The target is a transcriptional regulator from Beggiatoa, possibly a single domain of the full protein.

Target sequence: MDKTTILEQLRDSFGTIEEAAKHFRTSRVLLYQSIDGKGARAVRVALAKHFKVYPSDIWQDGTFTRVIDDYEMTEKMQ

Starting antibody, heavy-chain then light-chain variable domain, each numbered sequentially from 1: VH: EVQLVESGGGLVQPGGSLRLSCATSGYTFSNDYIHWMRQAPGKGLEWVAGIDLETRSTSHNQRFMDRFTISVDKSTSTAYMQMNSLRAEDTAVYYCARLTLSLTGDGLELYFVWGQGTLVTVSS VL: DIQMTQSPSSLSASVGDRVTITCRASQDIYNSLNWYQQKPGKAPKLLIYYADRLASGVPSRFSGSGSGTDYTLTISSLQPEDFATYYCQQMDSYPFTFGQGTKVEIK

The predicted pose of the binder on its target:
Amino acid sequence: MDKTTILEQLRDSFGTIEEAAKHFRTSRVLLYQSIDGKGARAVRVALAKHFKVYPSDIWQDGTFTRVIDDYEMTEKMQ
Amino acid sequence: EVQLVESGGGLVQPGGSLRLSCATSGYTFSNDYIHWMRQAPGKGLEWVAGIDLETRSTSHNQRFMDRFTISVDKSTSTAYMQMNSLRAEDTAVYYCARLTLSLTGDGLELYFVWGQGTLVTVSS
Amino acid sequence: DIQMTQSPSSLSASVGDRVTITCRASQDIYNSLNWYQQKPGKAPKLLIYYADRLASGVPSRFSGSGSGTDYTLTISSLQPEDFATYYCQQMDSYPFTFGQGTKVEIK
């Protein structure tokens, strides 16, 4: 999934990127960095959960693997 | 709990250099940022620079970009700030801080956790 | 750069008073605003994050509100331990900037 598609889907869900950032309680600069595949994994995990996909389905830059995806997306209280 | 301890402050002459260290404990260096703030005596707070611990990408306040360089050593859980060409106006307490980004429910918690600071005095 | 302006610069109040501190940004910061308390010789301590979220372990007498460019920290019933300087900080864009601070003195 490329940056343009991510931005379009966020606009579809929230109207604007500013409203998306408010929804996730993150800053605009950190949201844009995460969309670019930079920055902390927590924002990217939140985006993937919103789109109902694994982070490795969005970013194929080696940051996320199947093992990391399973850990980050299925981590629950024991 | 996370603890950050700054060190390396002291007295240095104008034009000199100093390397600050930020030792962290109780937390693994991953998926977080380390930032440096400063506070001149009797003055407010100023953001200096930050580093993404995973990618090592840096962000700088333009006022300091060529003089201050930040880095990290993951093996010792230590972040560094190299300060060069120091001036009297760089006299301040320097804080390192961890920028916390954690997923909580449907949103994120985004804030700094601060160390105790180290004093840098630039004087003849 | 986003300029953050706090009001007032200082205030004196009695124990039990309601205290409000305002912070105005030079442009919309989309609720990306934190409030800190700093006591002399100590590092800043987080009170409120994302404009209105109470940080863990912070007494419920502290609250935050606002949106757009105008934000407020409120102490509903001032306590002796609330003597400190308070700072707002925006995190919408680099460089992250702080208000100039508000010193609260207890009578």
């Amino acid at each position: 999934m490329d940056k343009t598609t991510i931005l379009e889907q966020l606009r579809d869900s929230f109207g604007t990127i500013e409203e998306a950032a408010k929804h996730f309680r993150t800053s605009r600069v950190l949201l844009y960095q995460s969309i670019d595949g930079k920055g902390a994994r927590a924002v990217r995990v939140a985006l993937a959960k919103h789109f109902k996909v694994y982070p490795s389905d969005i970013w194929q830059d080696g940051t996320f693997t199947r093992v990391i995806d399973d850990y980050e997306m299925t981590e629950k209280m024991q | 709990e996370v603890q950050l301890v700054e060190s390396g402050g002291g007295l240095v002459q104008p034009g000199g250099s100093l390397r600050l260290s930020c030792a962290t404990s109780g937390y693994t260096f991953s998926n977080d940022y380390i930032h440096w703030m400063r506070q001149a005596p009797g003055k407010g707070l100023e953001w200096v620079a930050g580093i993404d611990l995973e990618t090592r990408s840096t962000s700088h306040n333009q006022r300091f970009m060529d003089r201050f360089t930040i880095s990290v050593d993951k093996s010792t859980s230590t972040a560094y700030m190299q300060m060069n060409s120091l001036r009297a106006e760089d006299t301040a307490v320097y804080y390192c801080a961890r920028l916390t980004l954690s997923l909580t429910g449907d949103g994120l918690e985004l804030y700094f956790v601060w160390g105790q600071g180290t004093l840098v005095t630039v004087s003849s | 750069d986003i300029q953050m302006t706090q009001s007032p610069s200082s205030l004196s109040a009695s124990v039990g008073d309601r205290v409000t501190i305002t912070c105005r940004a030079s442009q919309d910061i989309y609720n990306s605003l934190n409030w800190y308390q700093q006591k002399p010789g100590k590092a800043p301590k987080l009170l409120i994050y994302y404009a209105d979220r109470l940080a863990s372990g912070v007494p419920s007498r502290f609250s935050g509100s606002g949106s757009g460019t105008d934000y407020t920290l409120t102490i509903s019933s001032l306590q002796p331990e609330d003597f400190a300087t308070y700072y707002c900080q925006q995190m919408d864009s680099y460089p992250f900037t702080f208000g100039q601070g508000t010193k609260v003195e207890i009578k």

Every structure here is modelled, and every statement about binding comes from computation, not from the bench.

The first step pairs heavy-chain L108→Y with light-chain D92→N. L108, in CDR-H3, shares a backbone-to-backbone hydrogen bond with the target's F24 and packs against T26, A42 and V43. D92, in CDR-L3, forms a salt bridge with R28 and a backbone-to-backbone hydrogen bond with V29. Under the two mutations, predicted affinity for the target goes down relative to the starting design, which remains the best design so far. The model does not settle on a reliable placement for either new residue. Asparagine has no charge to offer R28, which may contribute, but the pair cannot be split.

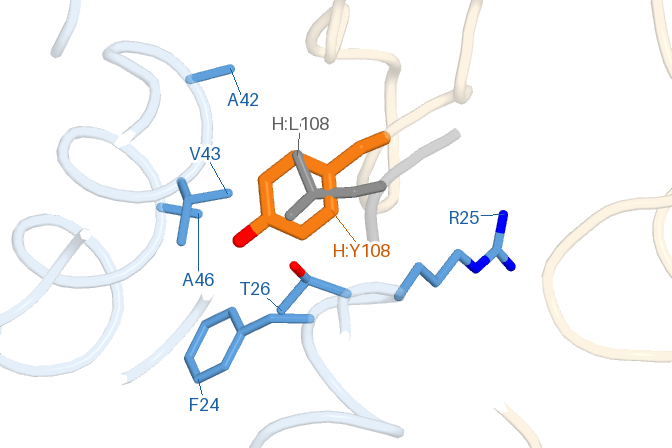
Heavy-chain L108→Y, old side chain gray and new one orange, with target residues F24, R25, T26, A42, V43 and A46 in blue. Only one of the repeated predictions is pictured each time, with dashes for its possible hydrogen bonds; only those that persist from model to model count as bonds in the text.

The next step is a single mutation, light-chain Y94→R. Y94 sits in CDR-L3, with its ring against V29 and Q33 of the target. With arginine there, the association of this binder with the target seems to deteriorate sharply, by prediction, and the starting design stays in place. The arginine has no dependable modelled position. A likely reason is that a charged side chain is a poor substitute for an aromatic ring beside the nonpolar V29.

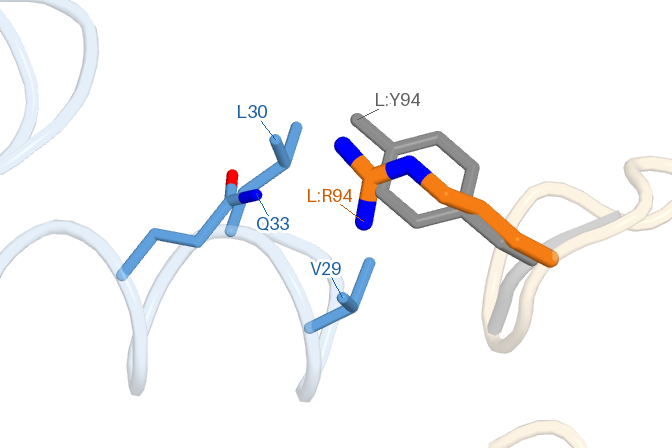
Light-chain Y94→R, laid onto the earlier design's pose, with target residues V29, L30 and Q33.

Heavy-chain D106→S comes together with light-chain Y30→R. D106, in CDR-H3, only grazes H23, F24 and R25. Y30, in CDR-L1, has a fuller role, packing on E18, K22 and R28. The predicted binding change for the pair is a decrease, so neither mutation is kept. Neither new residue is placed with confidence. Arginine at position 30 would bring positive charge close to K22 and R28, a plausible source of repulsion, though the share due to D106→S is unknown.

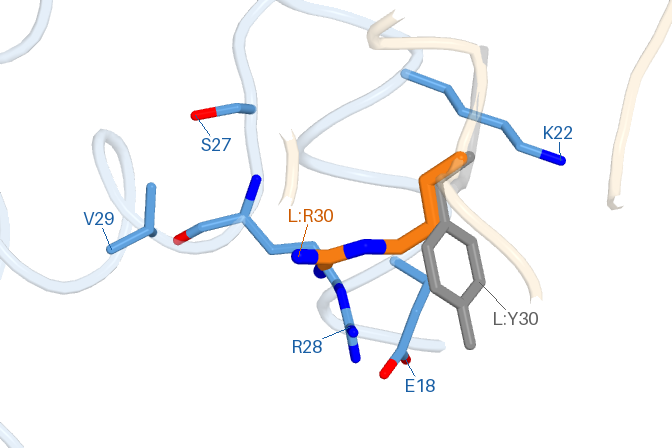
Light-chain Y30→R, laid onto the earlier design's pose, with target residues E18, K22, S27, R28 and V29.

Heavy-chain L101→I is now tried with light-chain D52→N. L101, in CDR-H3, lies near L30, A42 and V43 without gripping them. Light-chain D52, in CDR-L2, has no lasting contact with the target. Binding after these mutations is predicted to be stronger than in the starting design, and the pair becomes the best design so far. I101 packs on A40 and V43, while N52 still touches nothing consistently. Nearby, heavy-chain S30 takes over packing on R41 from N31, and L108 adds F24. The firmer nonpolar contact at position 101 may help, but the two mutations are not separated.

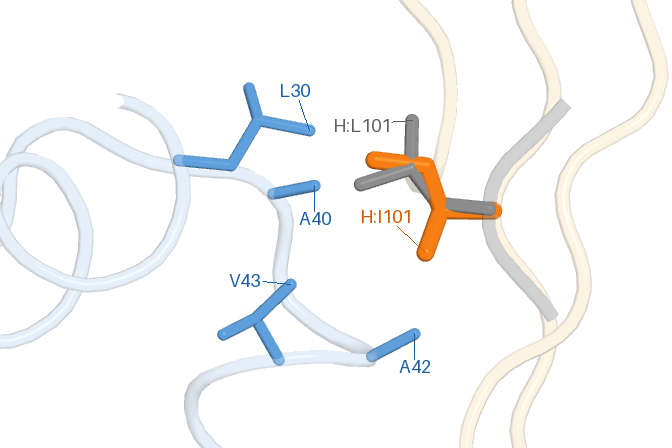
Heavy-chain L101→I, with target residues L30, A40, A42 and V43.

Heavy-chain G107→D places an acid in CDR-H3, where the glycine makes only marginal contact with F24 and R25. Against the target, this binder is predicted to be a regression from the best design so far, and the glycine stays. The new aspartate does form a salt bridge with R25, and heavy-chain D52 gains a hydrogen bond to the backbone of G39. In exchange, E54 loses its packing on R41 and L108 its packing on T26. These losses may outweigh the new charge pair, though the contacts alone do not settle it.

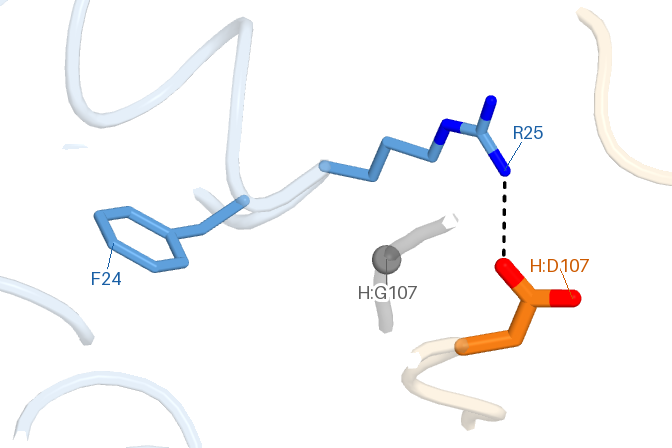
Heavy-chain G107→D, with target residues F24 and R25.

The next step joins heavy-chain S30→N and I101→R. S30, in CDR-H1, packs on R41; I101 rests on A40 and V43. With both mutations in place, predicted binding falls a long way below the best design so far, and both are dropped. Neither replacement settles into a trustworthy position. Arginine's charge probably suits the nonpolar surroundings of A40 and V43 badly, although S30→N may share the blame.

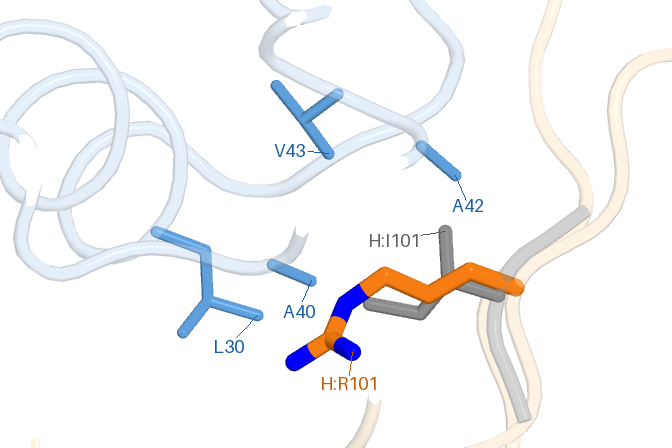
Heavy-chain I101→R, with target residues L30, A40, A42 and V43.

Heavy-chain S57→D tests CDR-H2 close to the target's K38, which the serine barely reaches. Under this mutation, predicted affinity for the target holds steady, so the best design so far is unchanged and S57 remains. D57 packs on K38, N31 regains packing on R41, and D52 gains a hydrogen bond to the backbone of G39. Meanwhile S30 and E54 lose packing on R41, and Y33 loses packing on A40. The gains and losses plausibly cancel.

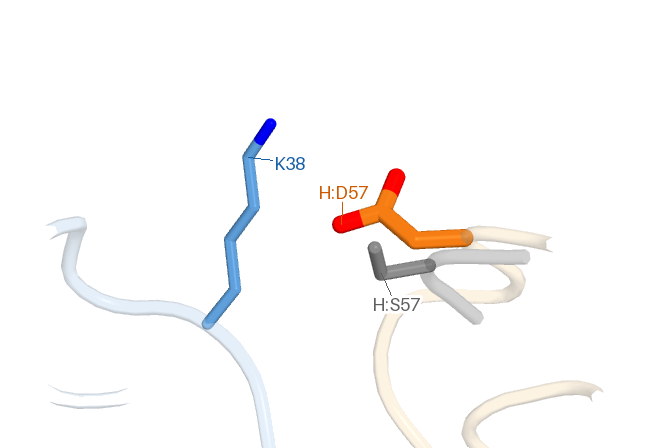
Heavy-chain S57→D, with target residue K38.

Heavy-chain D52→N is combined with light-chain R53→K. Heavy-chain D52, in CDR-H2, uses its side chain to hydrogen-bond to the backbone of A40. Light-chain R53, in CDR-L2, packs on R25 despite the matching charge. With the two mutations, the association seems to deteriorate greatly in the prediction, and neither is carried forward. The model gives no firm position for either residue. Asparagine can still hydrogen-bond, so the missing negative charge is one possible cause, but R53→K also changes the contact with R25.

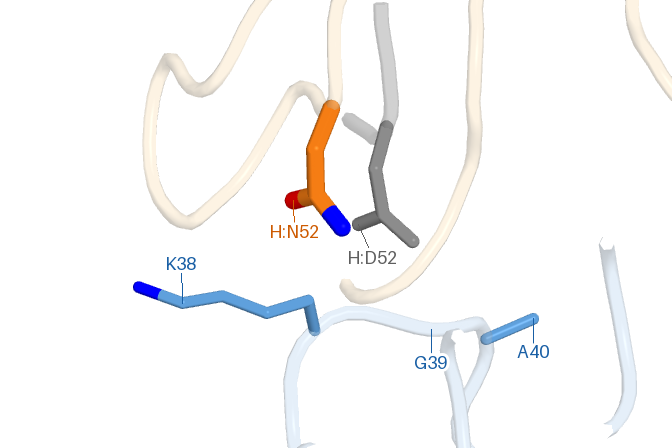
Heavy-chain D52→N, laid onto the earlier design's pose, with target residues K38, G39 and A40.

Heavy-chain D52→S now joins light-chain D92→E. D52 still hydrogen-bonds to the backbone of A40, and D92 still holds R28 through a salt bridge and V29 through the backbone. The predicted binding change is a large decrease from the best design so far, which stands. Both new residues lack a confident placement. Serine is shorter and uncharged, while glutamate keeps the charge on a longer side chain; either change could disturb its site, and the step does not say which matters more.

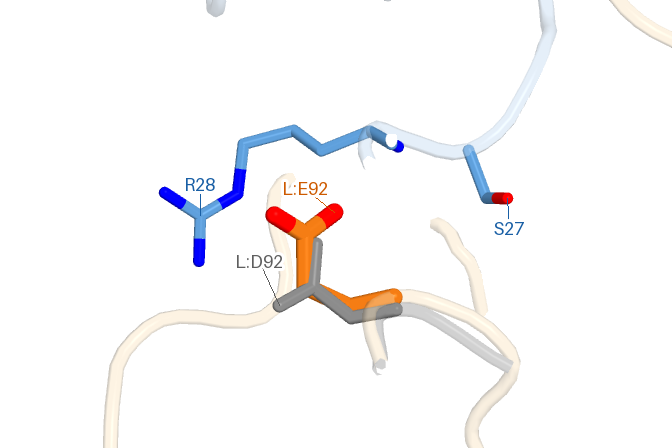
Light-chain D92→E, laid onto the earlier design's pose, with target residues S27 and R28.

Heavy-chain D52→M is paired with light-chain Y50→H. D52 has the same hydrogen bond to the backbone of A40, and Y50, in CDR-L2, packs on R25. Binding after these mutations is predicted to be much weaker, and both original residues are retained. Again, neither replacement is reliably placed. Methionine is a poor stand-in for aspartate's charged, hydrogen-bonding side chain, which may account for part of the drop; the contribution of Y50→H is hidden.

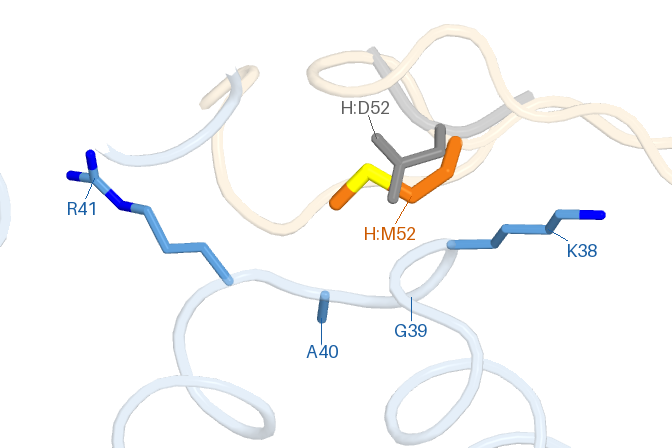
Heavy-chain D52→M, with target residues K38, G39, A40 and R41.

Heavy-chain S57→D returns, now with heavy-chain Y111→E and light-chain N31→S. S57 skims K38, Y111 at the end of CDR-H3 has no steady target contact, and light-chain N31 in CDR-L1 only brushes K22. Against the target, this triple mutant is predicted to be an improvement on the best design so far, and it takes that place. D57 both packs on K38 and forms a salt bridge with it; E111 and S31 make no steady contact. D52 hydrogen-bonds to the backbone of G39, and light-chain Y50 adds T26, while packing is lost from Y33 to A40, E54 to R41 and Y94 to Q33. The opposite charges at D57 and K38 suit each other, but S57→D alone is level on the same background, so it cannot take sole credit.

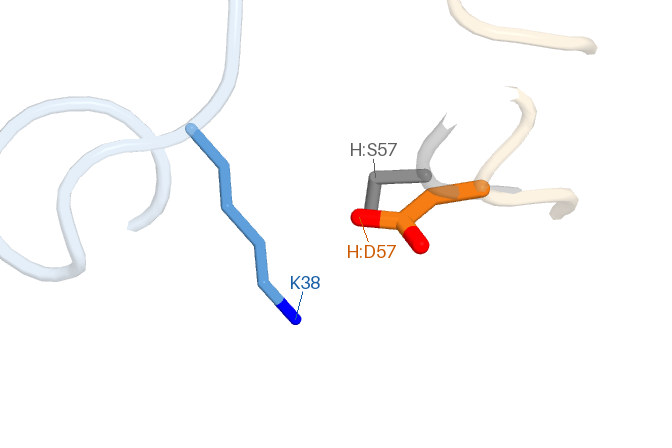
Heavy-chain S57→D in the triple mutant, with target residue K38.

Three mutations follow together: heavy-chain D57→L and E109→I, and light-chain Y50→D. D57 holds K38 by packing and charge. E109, in CDR-H3, has no steady target contact. Y50 packs on R25 and T26, and its side chain hydrogen-bonds to the backbone of K22. With the three in place, predicted binding falls steeply, and none is kept. No replacement has a confident position. Leucine cannot pair with the charge on K38, one likely cost among several that this step cannot separate.

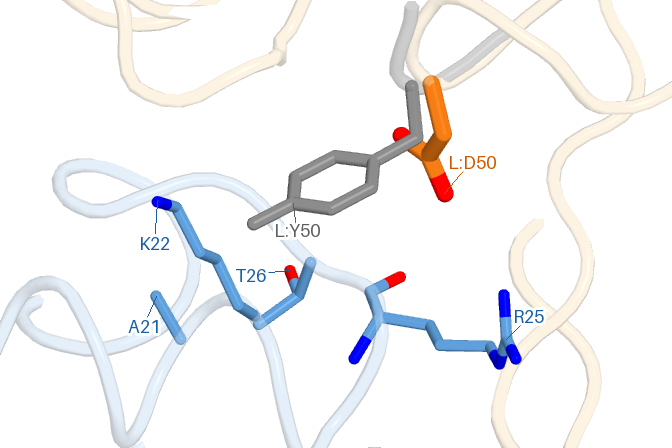
Light-chain Y50→D, with target residues A21, K22, R25 and T26.

Heavy-chain T55→A trims a CDR-H2 side chain that packs on K38. Under this lone mutation, predicted affinity for the target goes up, and the alanine version becomes the best design so far. A55 still packs on K38, while Y33 gives up its hydrogen bond to the backbone of A40. The smaller side chain evidently keeps its main contact, but nothing in the contacts explains the gain.

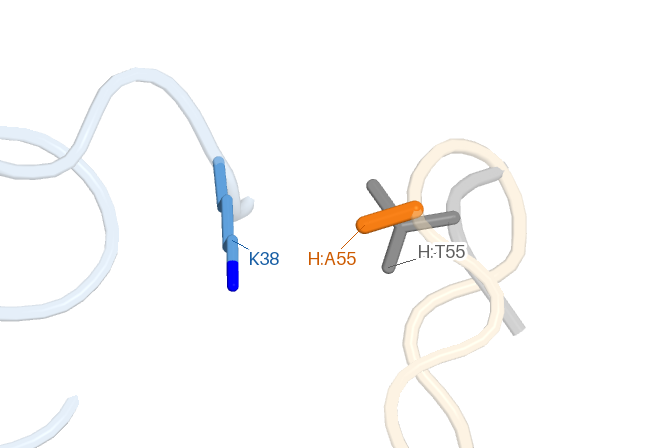
Heavy-chain T55→A, with target residue K38.

Heavy-chain S102→D puts an acid in CDR-H3, where the serine just touches A42. With this mutation, the association of the binder with the target seems to deteriorate badly, according to the prediction, and the serine stays. D102 gets only fleeting contact with A42 and K76. Y33 recovers its packing and backbone hydrogen bond at A40, and L108 reaches A46, but Y33 loses its hydrogen bond to the target's Q33 and E54 its salt bridge with R44. Losing that charge pair is a plausible part of the cost.

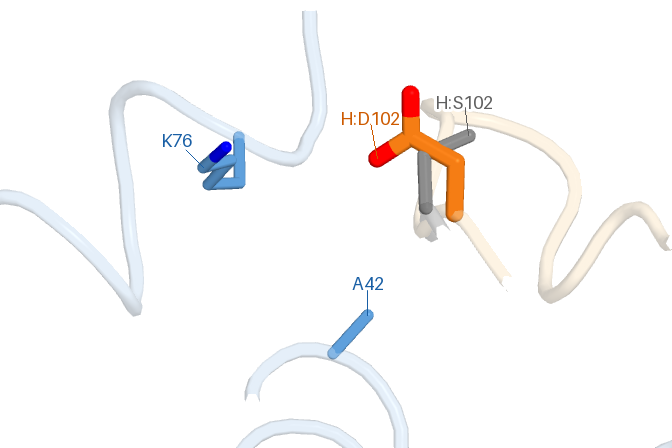
Heavy-chain S102→D, with target residues A42 and K76.

Heavy-chain A55→G, I101→W and T104→Q are made together. A55 packs on K38, I101 packs on A40 and V43, and T104 has no steady contact. The predicted binding change is a large decrease, and all three are discarded. W101 gathers more contacts, packing on T26, L30, A40 and V43 and hydrogen-bonding to the backbone of R25. R56 also gains a salt bridge with D61, and L108 packs on R25 and A46. However, G55 loses K38, L103 loses A46, and light-chain S32 and Y50 lose S27 and R25. Tryptophan's bulk may disturb these neighbors, but the combination leaves that open.

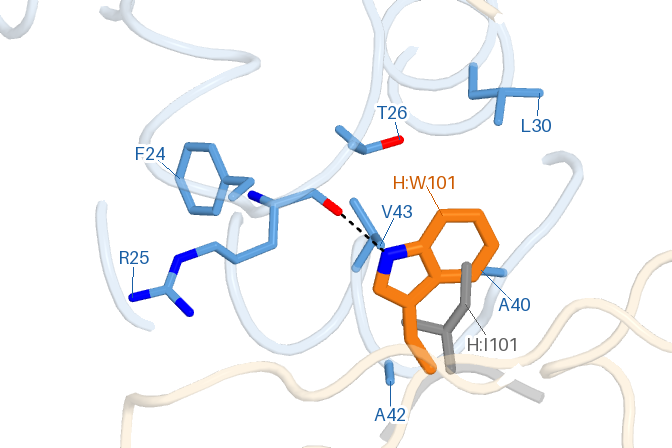
Heavy-chain I101→W, with target residues F24, R25, T26, L30, A40, A42 and V43.

Heavy-chain S102→I is tried with G105→Q, both in CDR-H3. S102 lightly touches A42, while G105 hydrogen-bonds through its own backbone to Q78. Binding after the two mutations is predicted to be about the same as in the best design so far, and they are not carried forward. I102 still only touches A42 in passing, and Q105 has slight contact with M77 and Q78 in place of the hydrogen bond. L103 gains packing on A42, which may offset that loss.

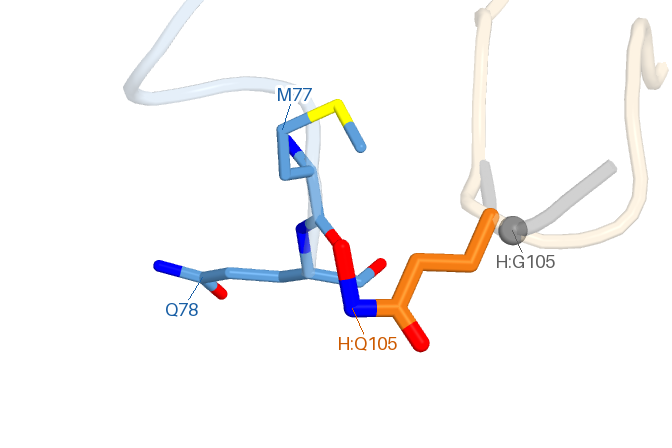
Heavy-chain G105→Q, with target residues M77 and Q78.

Heavy-chain D52→E is combined with S102→D. D52 hydrogen-bonds through its side chain to the backbone of G39, and S102 remains at the edge of A42. Against the target, this pair is predicted to be a severe regression from the best design so far, which stays as it is. E52 packs on G39 but loses the hydrogen bond, and D102 still barely meets A42. L108 gains A46, and light-chain Y50 gains contacts with K22. Since S102→D is already very unfavorable alone, the longer acid at position 52 cannot be judged separately.

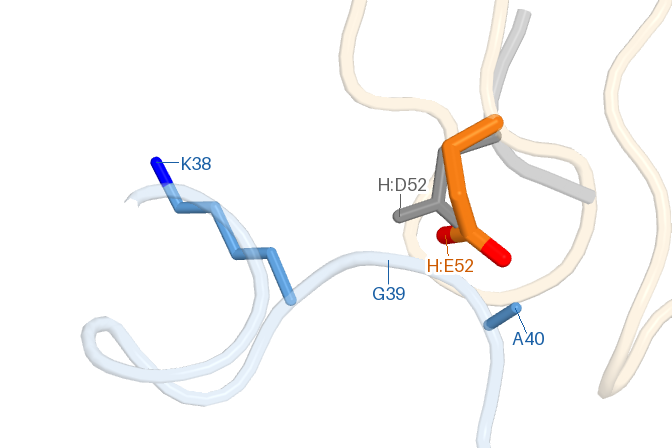
Heavy-chain D52→E, with target residues K38, G39 and A40.

The overall best is therefore the design reached with T55→A. It combines heavy-chain T55→A, S57→D, L101→I and Y111→E with light-chain N31→S and D52→N, and is predicted to bind far better than the starting antibody.

Final antibody, heavy-chain then light-chain: VH: EVQLVESGGGLVQPGGSLRLSCATSGYTFSNDYIHWMRQAPGKGLEWVAGIDLEARDTSHNQRFMDRFTISVDKSTSTAYMQMNSLRAEDTAVYYCARLTISLTGDGLELEFVWGQGTLVTVSS VL: DIQMTQSPSSLSASVGDRVTITCRASQDIYSSLNWYQQKPGKAPKLLIYYANRLASGVPSRFSGSGSGTDYTLTISSLQPEDFATYYCQQMDSYPFTFGQGTKVEIK

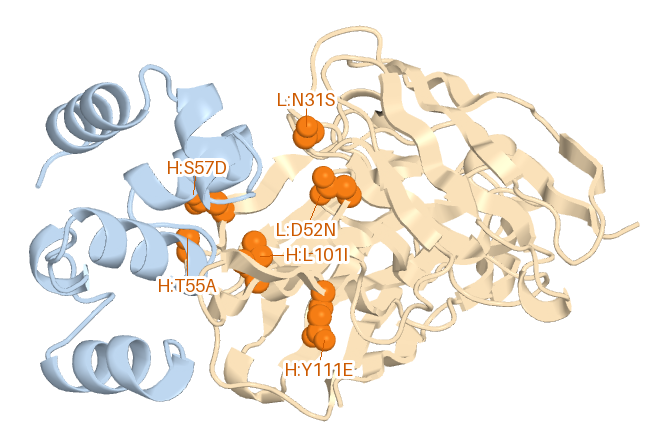
The whole final complex, target in pale blue and binder in pale orange, with side chains that differ from the start shown as orange spheres.

The predictions favor a binder that matches two features of this surface: scattered positive charge and small nonpolar patches. Acids serve the first. In the final model, heavy-chain E54 pairs with R41 and R44, D57 with K38, and light-chain D92 with R28. Heavy-chain D52 hydrogen-bonds to the backbone of G39. Every replacement tried at D52 or D92 is predicted to be worse, but always alongside another mutation, so keeping these aspartates is a sensible default, not a proven rule.

Position matters as much as charge. Acids at heavy-chain 102 and 107 are each unfavorable alone, even though D107 reaches R25. At 102, isoleucine appears tolerated beside G105→Q.

The nonpolar patches call for fitted side chains. Heavy-chain I101 rests on A40 and V43, L103 on V45 and A46, and L108 on F24, T26, A42 and V43. Arginine and tryptophan at 101 both appear in much weaker combinations, so charge and excess bulk are best avoided there, with some doubt. A small alanine at heavy-chain 55, against K38, is favored on its own evidence.

On the light chain, the clearest lesson is to keep Y94, which packs on V29 and hydrogen-bonds to Q33; arginine there is strongly unfavorable alone. Y30, against E18 and R28, and Y50, against R25, also look worth keeping, though their replacements were tested only in combinations. Finally, added contacts are not a reliable guide by themselves: W101 and D107 both gain them, yet the designs carrying them are predicted to bind less well.